Substitutions in a minibinder against NADH-quinone oxidoreductase subunit E

The target was bacterial NADH-quinone oxidoreductase subunit E, a component of respiratory complex I. The site was a helical surface near the start of the chain, combining basic, polar and hydrophobic side chains with a glutamate.

Target sequence: MTQPPARPPLPSDDKRWKLVNATMRRHGYAGHALIETLHSVQNAFGYLDDIALRFVAASLDLPVSKVFGVATFYHIFQLKPKGAHRCVICTGTACYIKGANSLIAGLQAQYGINPGETTADDRLSLLTARCVGACGLAPAVVVDGEVLGKQTVTTLATYLDTLGTAPQSA

Starting 70-residue binder: QSEDEIAARRLFKEFLKIVRYVRENGEEFSEEDLDRLYDIWEELMRYAIYDPSVGYLFEEFKKLMFKYVL

Predicted structure:
Amino acid sequence: MTQPPARPPLPSDDKRWKLVNATMRRHGYAGHALIETLHSVQNAFGYLDDIALRFVAASLDLPVSKVFGVATFYHIFQLKPKGAHRCVICTGTACYIKGANSLIAGLQAQYGINPGETTADDRLSLLTARCVGACGLAPAVVVDGEVLGKQTVTTLATYLDTLGTAPQSA
Amino acid sequence: QSEDEIAARRLFKEFLKIVRYVRENGEEFSEEDLDRLYDIWEELMRYAIYDPSVGYLFEEFKKLMFKYVL
Repeated sequence: MTQPPARPPLPSDDKRWKLVNATMRRHGYAGHALIETLHSVQNAFGYLDDIALRFVAASLDLPVSKVFGVATFYHIFQLKPKGAHRCVICTGTACYIKGANSLIAGLQAQYGINPGETTADDRLSLLTARCVGACGLAPAVVVDGEVLGKQTVTTLATYLDTLGTAPQSA
Repeated sequence: QSEDEIAARRLFKEFLKIVRYVRENGEEFSEEDLDRLYDIWEELMRYAIYDPSVGYLFEEFKKLMFKYVL
């Protein structure tokens, strides 16, 4: 190599790209920074879009397919825009699946969305994830990062109806 | 209270001290201040990834970073 590798330009002048770049810079732009960099993107922008994933791939000198593969492998990463509030229903065990299915069906009936979808007013996104370590709390639900245990359709819908229309820190 | 939460609270207090000092003195953030704030972002994010009890601190930190720094 007769020249140092060029860094790709930031995708825009949005200051949040500086946070993503700082994560990569702290790791010397090495490929092993991939997972933490994806967390930085998601925490800064709320989800992982194509522009962000391609920027990270170019910055860390990784194949785009590897970056997309990692982003899709870990359930914590979100590849779609999120509504103002996120409701994640755990679906990990037979016990959770049985109770989780009732919650999902109830929310589909009440808010008109399937898992992976967001209400038309962009207020609420419904997601599912495999349960990790919440055995005594079934059916467990995570709303904006807060764990709610032993939810019914009624208690969950009541809680969700108290949420505002603007994004809130969680 | 976990060791991670204690460490995260110390980082959060350092963040607030930096932001308060700069804002009270009518100054812009120096490059050194910004580099430290970016390091705090990375450190708090790592705690929040691996310890759910830190999540609320990191969410508040993000809110204030976006409001006062970025």

The binder faced the site with its second helix, which included positions 34 to 50, and its third, which included positions 58 to 69. All structures and changes in binding were computed, and none was checked by experiment. Each mutant was built on and compared with the incumbent, the best design up to that point, and its substitutions were carried forward only where stated.

1. R46K and I49Q altered the second helix, where Arg46 formed a salt bridge with target Glu36 and Ile49 rested against target His39. Introducing them lowered the predicted affinity. Gln49 still met His39, and binder Met45 gained contact with target Asn43, but Lys46 had no stable partner. Loss of the salt bridge may have contributed, as may the greater polarity at position 49.

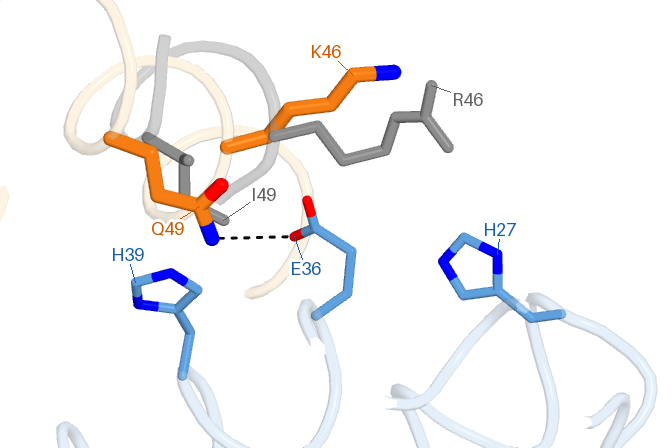
R46K and I49Q near target His27, Glu36 and His39, with old side chains in gray, new ones in orange and target residues in blue. Each close-up shows one of several predicted models, with close polar atoms joined by dashes; the description keeps to bonds found in a majority of the models.

2. F58L and L70V shrank Phe58, which lay against target Asn43, and the terminal Leu70, which touched target Lys15. For predicted binding, the pair was highly detrimental. The mutant could not be placed reliably on the target, so contacts offered no explanation, although both substitutions removed nonpolar surface.

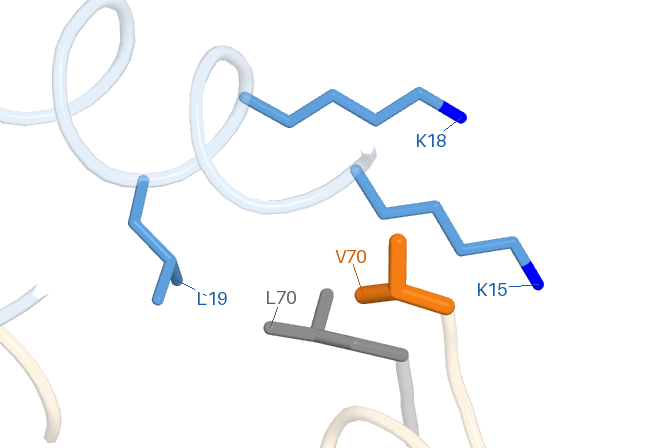
L70V with target Lys15, Lys18 and Leu19.

3. K62A and L70Y replaced Lys62, a hydrogen-bond partner of target Asn43, and the leucine beside target Lys15. Modelled binding trailed far behind that of the incumbent, and no dependable complex emerged. Alanine cannot supply the lysine's hydrogen bond, but that possible cost could not be separated from the effect of the bulkier tyrosine.

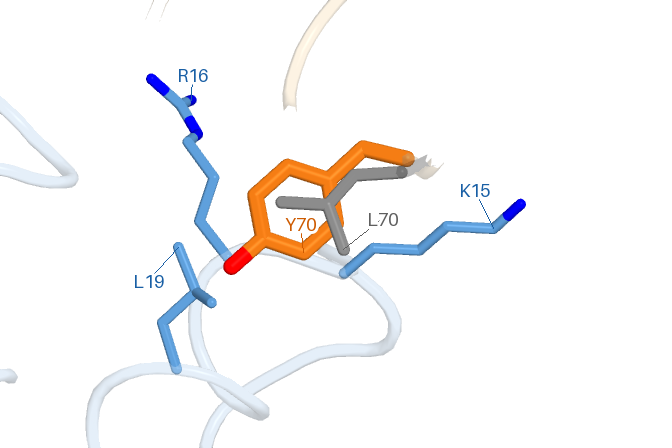
L70Y laid onto the incumbent's pose, with target Lys15, Arg16 and Leu19.

4. R46Y and K62R changed the binder residues paired with target Glu36 and Asn43, respectively. Predicted engagement of the target waned, and the binding geometry was uncertain. Tyrosine removed a positive charge, while arginine kept one in a different shape, and either could have disturbed the polar pairings.

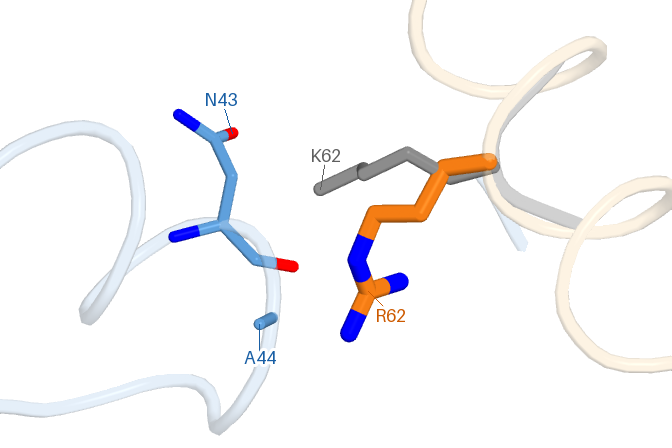
K62R superimposed on the incumbent's pose, with target Asn43 and Ala44.

5. D39I and E59L put hydrophobic side chains in place of Asp39, which only grazed target Arg26, and Glu59, which had no regular partner on the target. The substitutions reduced the expected affinity. Contacts were essentially unchanged and did not explain the result. Removing negative charge may have weakened longer-range attraction to this largely basic site.

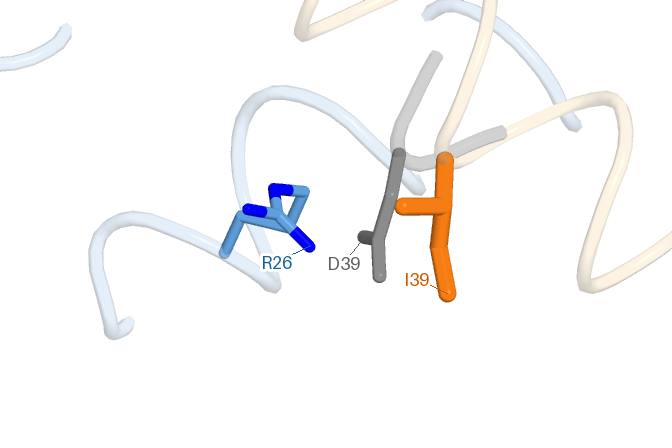
D39I with target Arg26.

6. E43L replaced a glutamate salt-bridged to target Arg26, and E59D shortened a side chain that made no lasting target contact. The combination was about neutral for computed binding. Leu43 lay against Arg26 without the charge pairing, and binder Phe66 lost contact with target Ala44. The salt bridge from position 43 thus appeared dispensable.

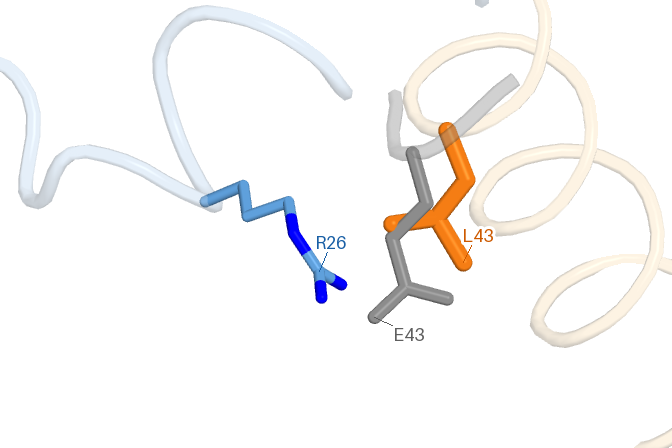
E43L with target Arg26.

7. I49L and M65L placed leucines where Ile49 touched target His39 and Met65 scarcely reached target Leu19. Predicted binding surpassed that of the incumbent, and both substitutions were carried forward. Leu49 retained the His39 contact and Leu65 now packed against Leu19, although binder Phe66 parted from target Ala44. Closer hydrophobic packing at Leu19 was a plausible cause, but neither substitution was tested alone.

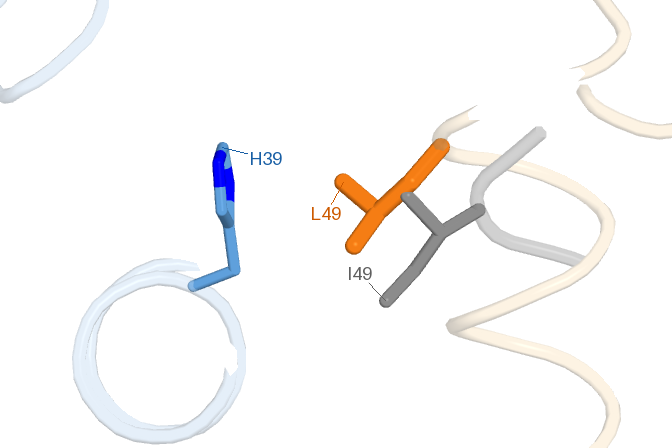
I49L with target His39.

8. L34E added a charge at a position with no stable target contact. Its companion, E42D, shortened a glutamate that touched target Thr23, paired with target Arg26, hydrogen-bonded to target His27 and lay near the like charge of target Glu36. Modelled engagement intensified greatly, and this mutant became the incumbent. Glu34 formed a salt bridge with target Lys15. Asp42 gave up His27 and remained near Glu36, but kept the Arg26 bridge, hydrogen-bonded to Thr23 and reached target Ala22. Binder Phe66 also regained target Ala44. The new charge pair and a closer-fitting aspartate together probably outweighed the losses elsewhere: the bridges from binder Asp35 and Glu43 to target Arg25 and Arg26, and the packing of binder Arg46 against Glu36.

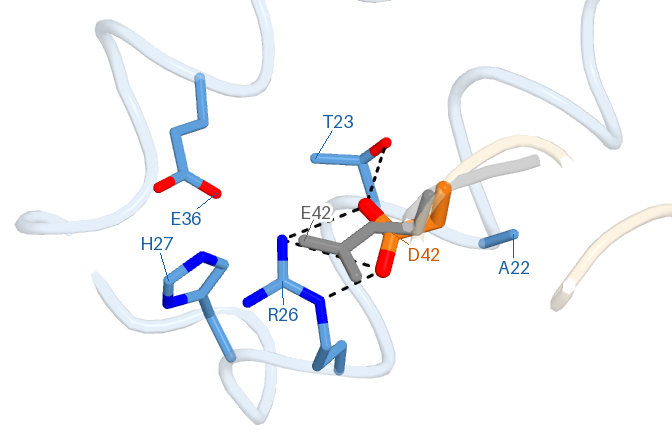
E42D with target Ala22, Thr23, Arg26, His27 and Glu36.

9. D42Q and R46K replaced the aspartate seated against target Ala22, Thr23 and Arg26, and the arginine that now lay against Arg26 despite their like charges. Introducing them sharply lowered the predicted affinity. Gln42 kept the Thr23 hydrogen bond but lost the salt bridge and the Ala22 contact, while Lys46 only brushed target Glu36. Gains elsewhere, including a restored bridge from binder Glu43 to Arg26, apparently could not make up for a short acidic side chain at position 42.

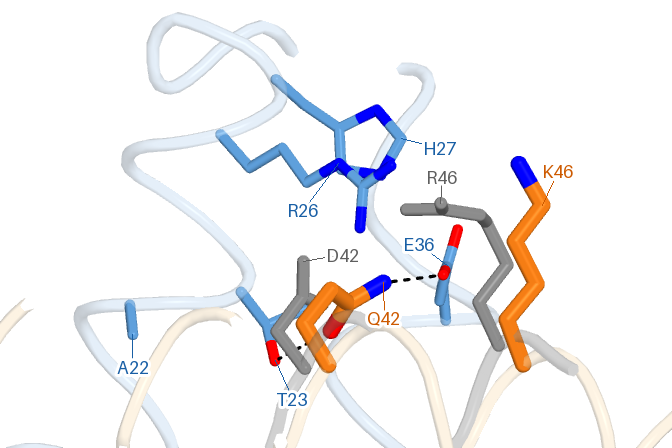
D42Q and R46K with target Ala22, Thr23, Arg26, His27 and Glu36.

10. R46K was next combined with L70I, changing the binder's neighbours of target Arg26 and Lys15. For predicted binding, this was roughly neutral. Lys46 stayed near Arg26, Ile70 kept the Lys15 contact, and binder Phe66 gained contacts with target Arg16 and Leu19. The tolerance of lysine here suggested that D42Q accounted for most of the preceding loss.

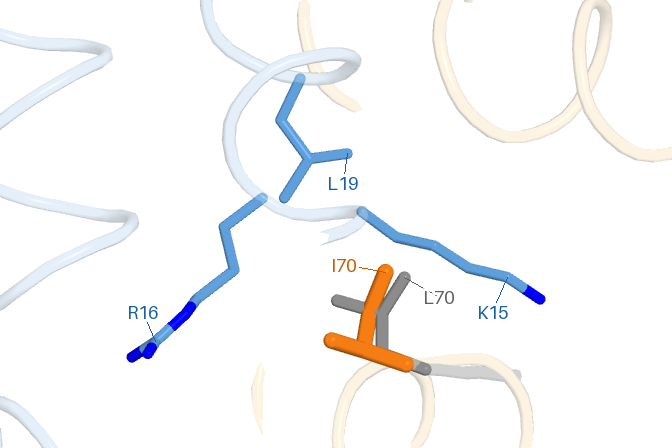
L70I with target Lys15, Arg16 and Leu19.

11. F66W enlarged the ring resting on target Ala44, and L70V shortened the side chain against target Lys15. Computed binding fell short of the incumbent's. Trp66 left Ala44 for target Arg16, Ile104, Pro115 and Thr128, Val70 moved to Arg16, and binder Glu59 approached target Glu117. The larger ring may have fitted the original space poorly, and its new contacts brought no net benefit.

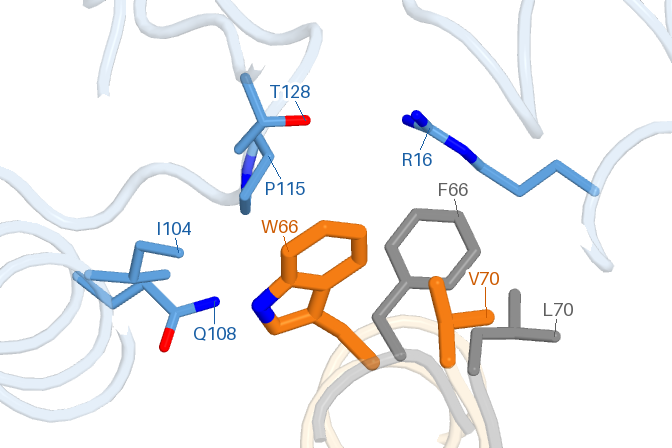
F66W and L70V with target Arg16, Ile104, Gln108, Pro115 and Thr128, the incumbent laid onto the new pose.

12. Q1P and L37A changed the binder's first residue and a second-helix leucine, neither in sustained contact with the target. Predicted engagement persisted almost unchanged. Both new residues also stayed off the interface, which probably explained the tolerance, although the backbone of binder Val69 gained a hydrogen bond to target Lys15.

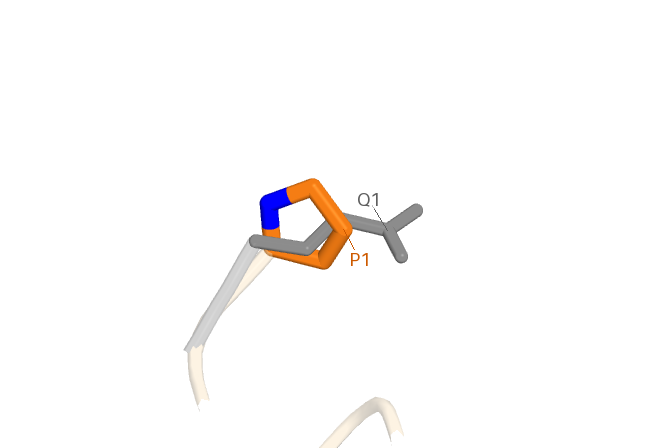
Q1P with the incumbent laid onto the new pose and no target residue near enough to draw.

13. Y38Q and L70S put polar side chains in place of Tyr38, which lay across target Lys18 and Leu19, and Leu70, next to target Lys15. Introducing the pair greatly reduced the expected affinity, and the binder's placement was unresolved. Loss of nonpolar surface was a likely reason, since both leucine and the hydrocarbon stems of lysines offer hydrophobic packing.

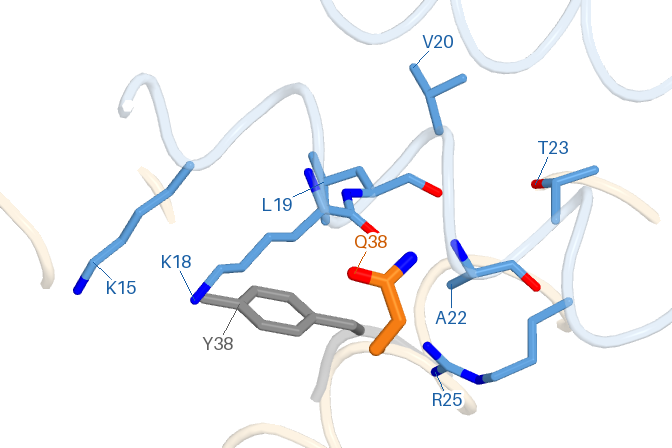
Y38Q laid onto the incumbent's pose, with target residues including Lys15, Lys18, Leu19 and Ala22.

14. F58H and V69D altered the third helix, where Phe58 contacted target Asn43 and Val69 lightly touched target Lys15. For modelled binding, they were strongly detrimental. The binder shifted, with His58 hydrogen-bonding to Asn43 and Asp69 meeting target Tyr96 and forming a salt bridge with target Arg130. Binder Glu34 and Asp35 also paired with target Lys18. However, binder Trp41 lost its hold on target Ser40 and Asn43, and binder Asp42 no longer packed against target Arg26. Peripheral charge pairs seemed a poor exchange for these central contacts.

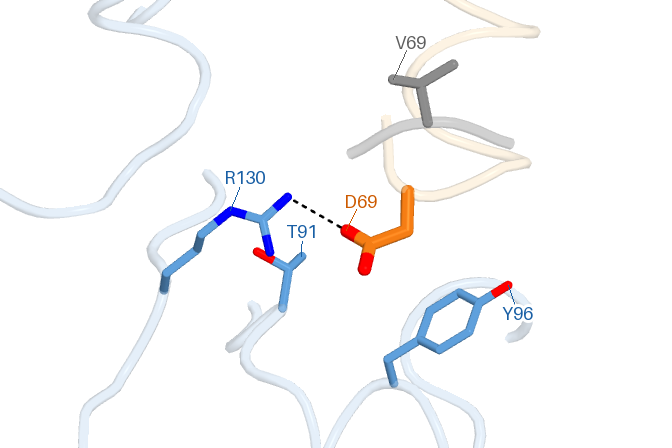
V69D with target Thr91, Tyr96 and Arg130, the incumbent superimposed on the new pose.

15. W41L and Y50K removed two aromatic side chains. Trp41 had nestled against target Leu19, Asn43 and Ala44 while hydrogen-bonding to target Ser40, and Tyr50 had hydrogen-bonded to target Glu36. Predicted binding was far weaker than the incumbent's, with no trustworthy bound arrangement. Leucine lacks both the breadth and the hydrogen-bond donor of an indole ring, a probable cost, although Y50K may have contributed.

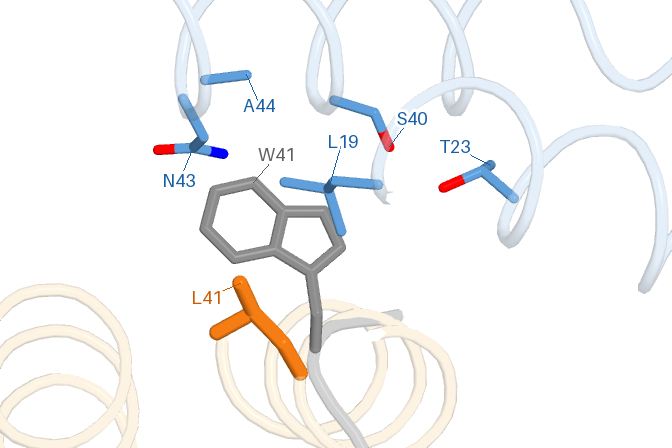
W41L with target Leu19, Thr23, Ser40, Asn43 and Ala44.

16. R46A and K62Y replaced the arginine beside target Arg26 and the lysine hydrogen-bonded to target Asn43. Computed engagement waned severely, and the complex was too uncertain for contacts to be assigned. Every mutant lacking Lys62 had fared worse, suggesting that it suited Asn43, but each had carried a second substitution.

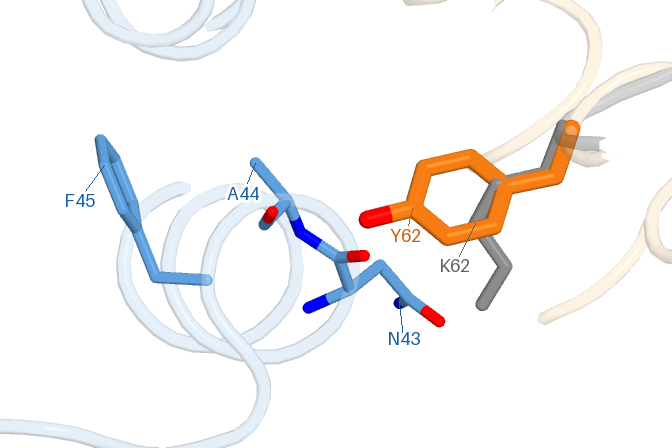
K62Y laid onto the incumbent's pose, with target Asn43, Ala44 and Phe45.

The best design was mutant 8, which carried L34E, E42D, I49L and M65L. Its interface was modelled with confidence, and its predicted binding far exceeded that of the starting binder.

Final sequence: QSEDEIAARRLFKEFLKIVRYVRENGEEFSEEDEDRLYDIWDELMRYALYDPSVGYLFEEFKKLLFKYVL

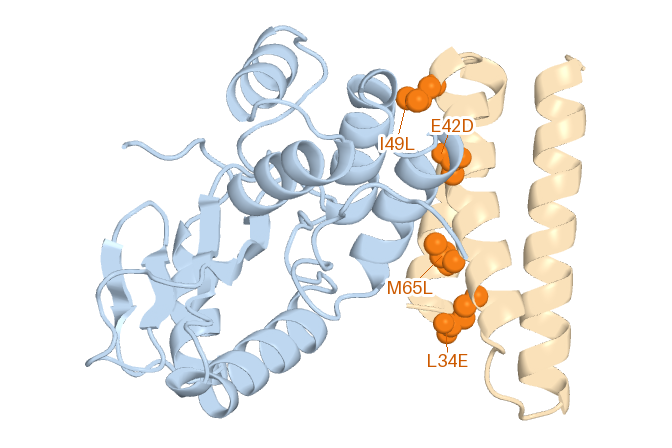
The final complex, with the target in pale blue, the binder in pale orange and side chains that differ from the start as orange spheres.

Overall, the predictions favored a hydrophobic centre, with binder Tyr38, Trp41 and Leu65 around target Leu19, and binder Met45 and Leu49 against target His39. Binder Phe58 and Phe66 met target Asn43 and Ala44, while leucine or isoleucine at position 70 covered target Lys15. Hydrogen bonds ran from binder Trp41, Tyr50 and Lys62 to target Ser40, Glu36 and Asn43, respectively. Along the target's basic helix, the predictions favored acids: Glu34 opposite target Lys15, Asp39 opposite target Arg25, and the short Asp42 against target Thr23 and Arg26.

Because substitutions came in pairs, these individual preferences remained inferences. The changes to avoid, on the computed evidence, were neutralizing position 42, replacing Lys62, enlarging Phe66, and exchanging the aromatic residues at 38, 41 and 58 for smaller or more polar ones. The predictions favored keeping the central packing intact over gaining outlying contacts at its expense.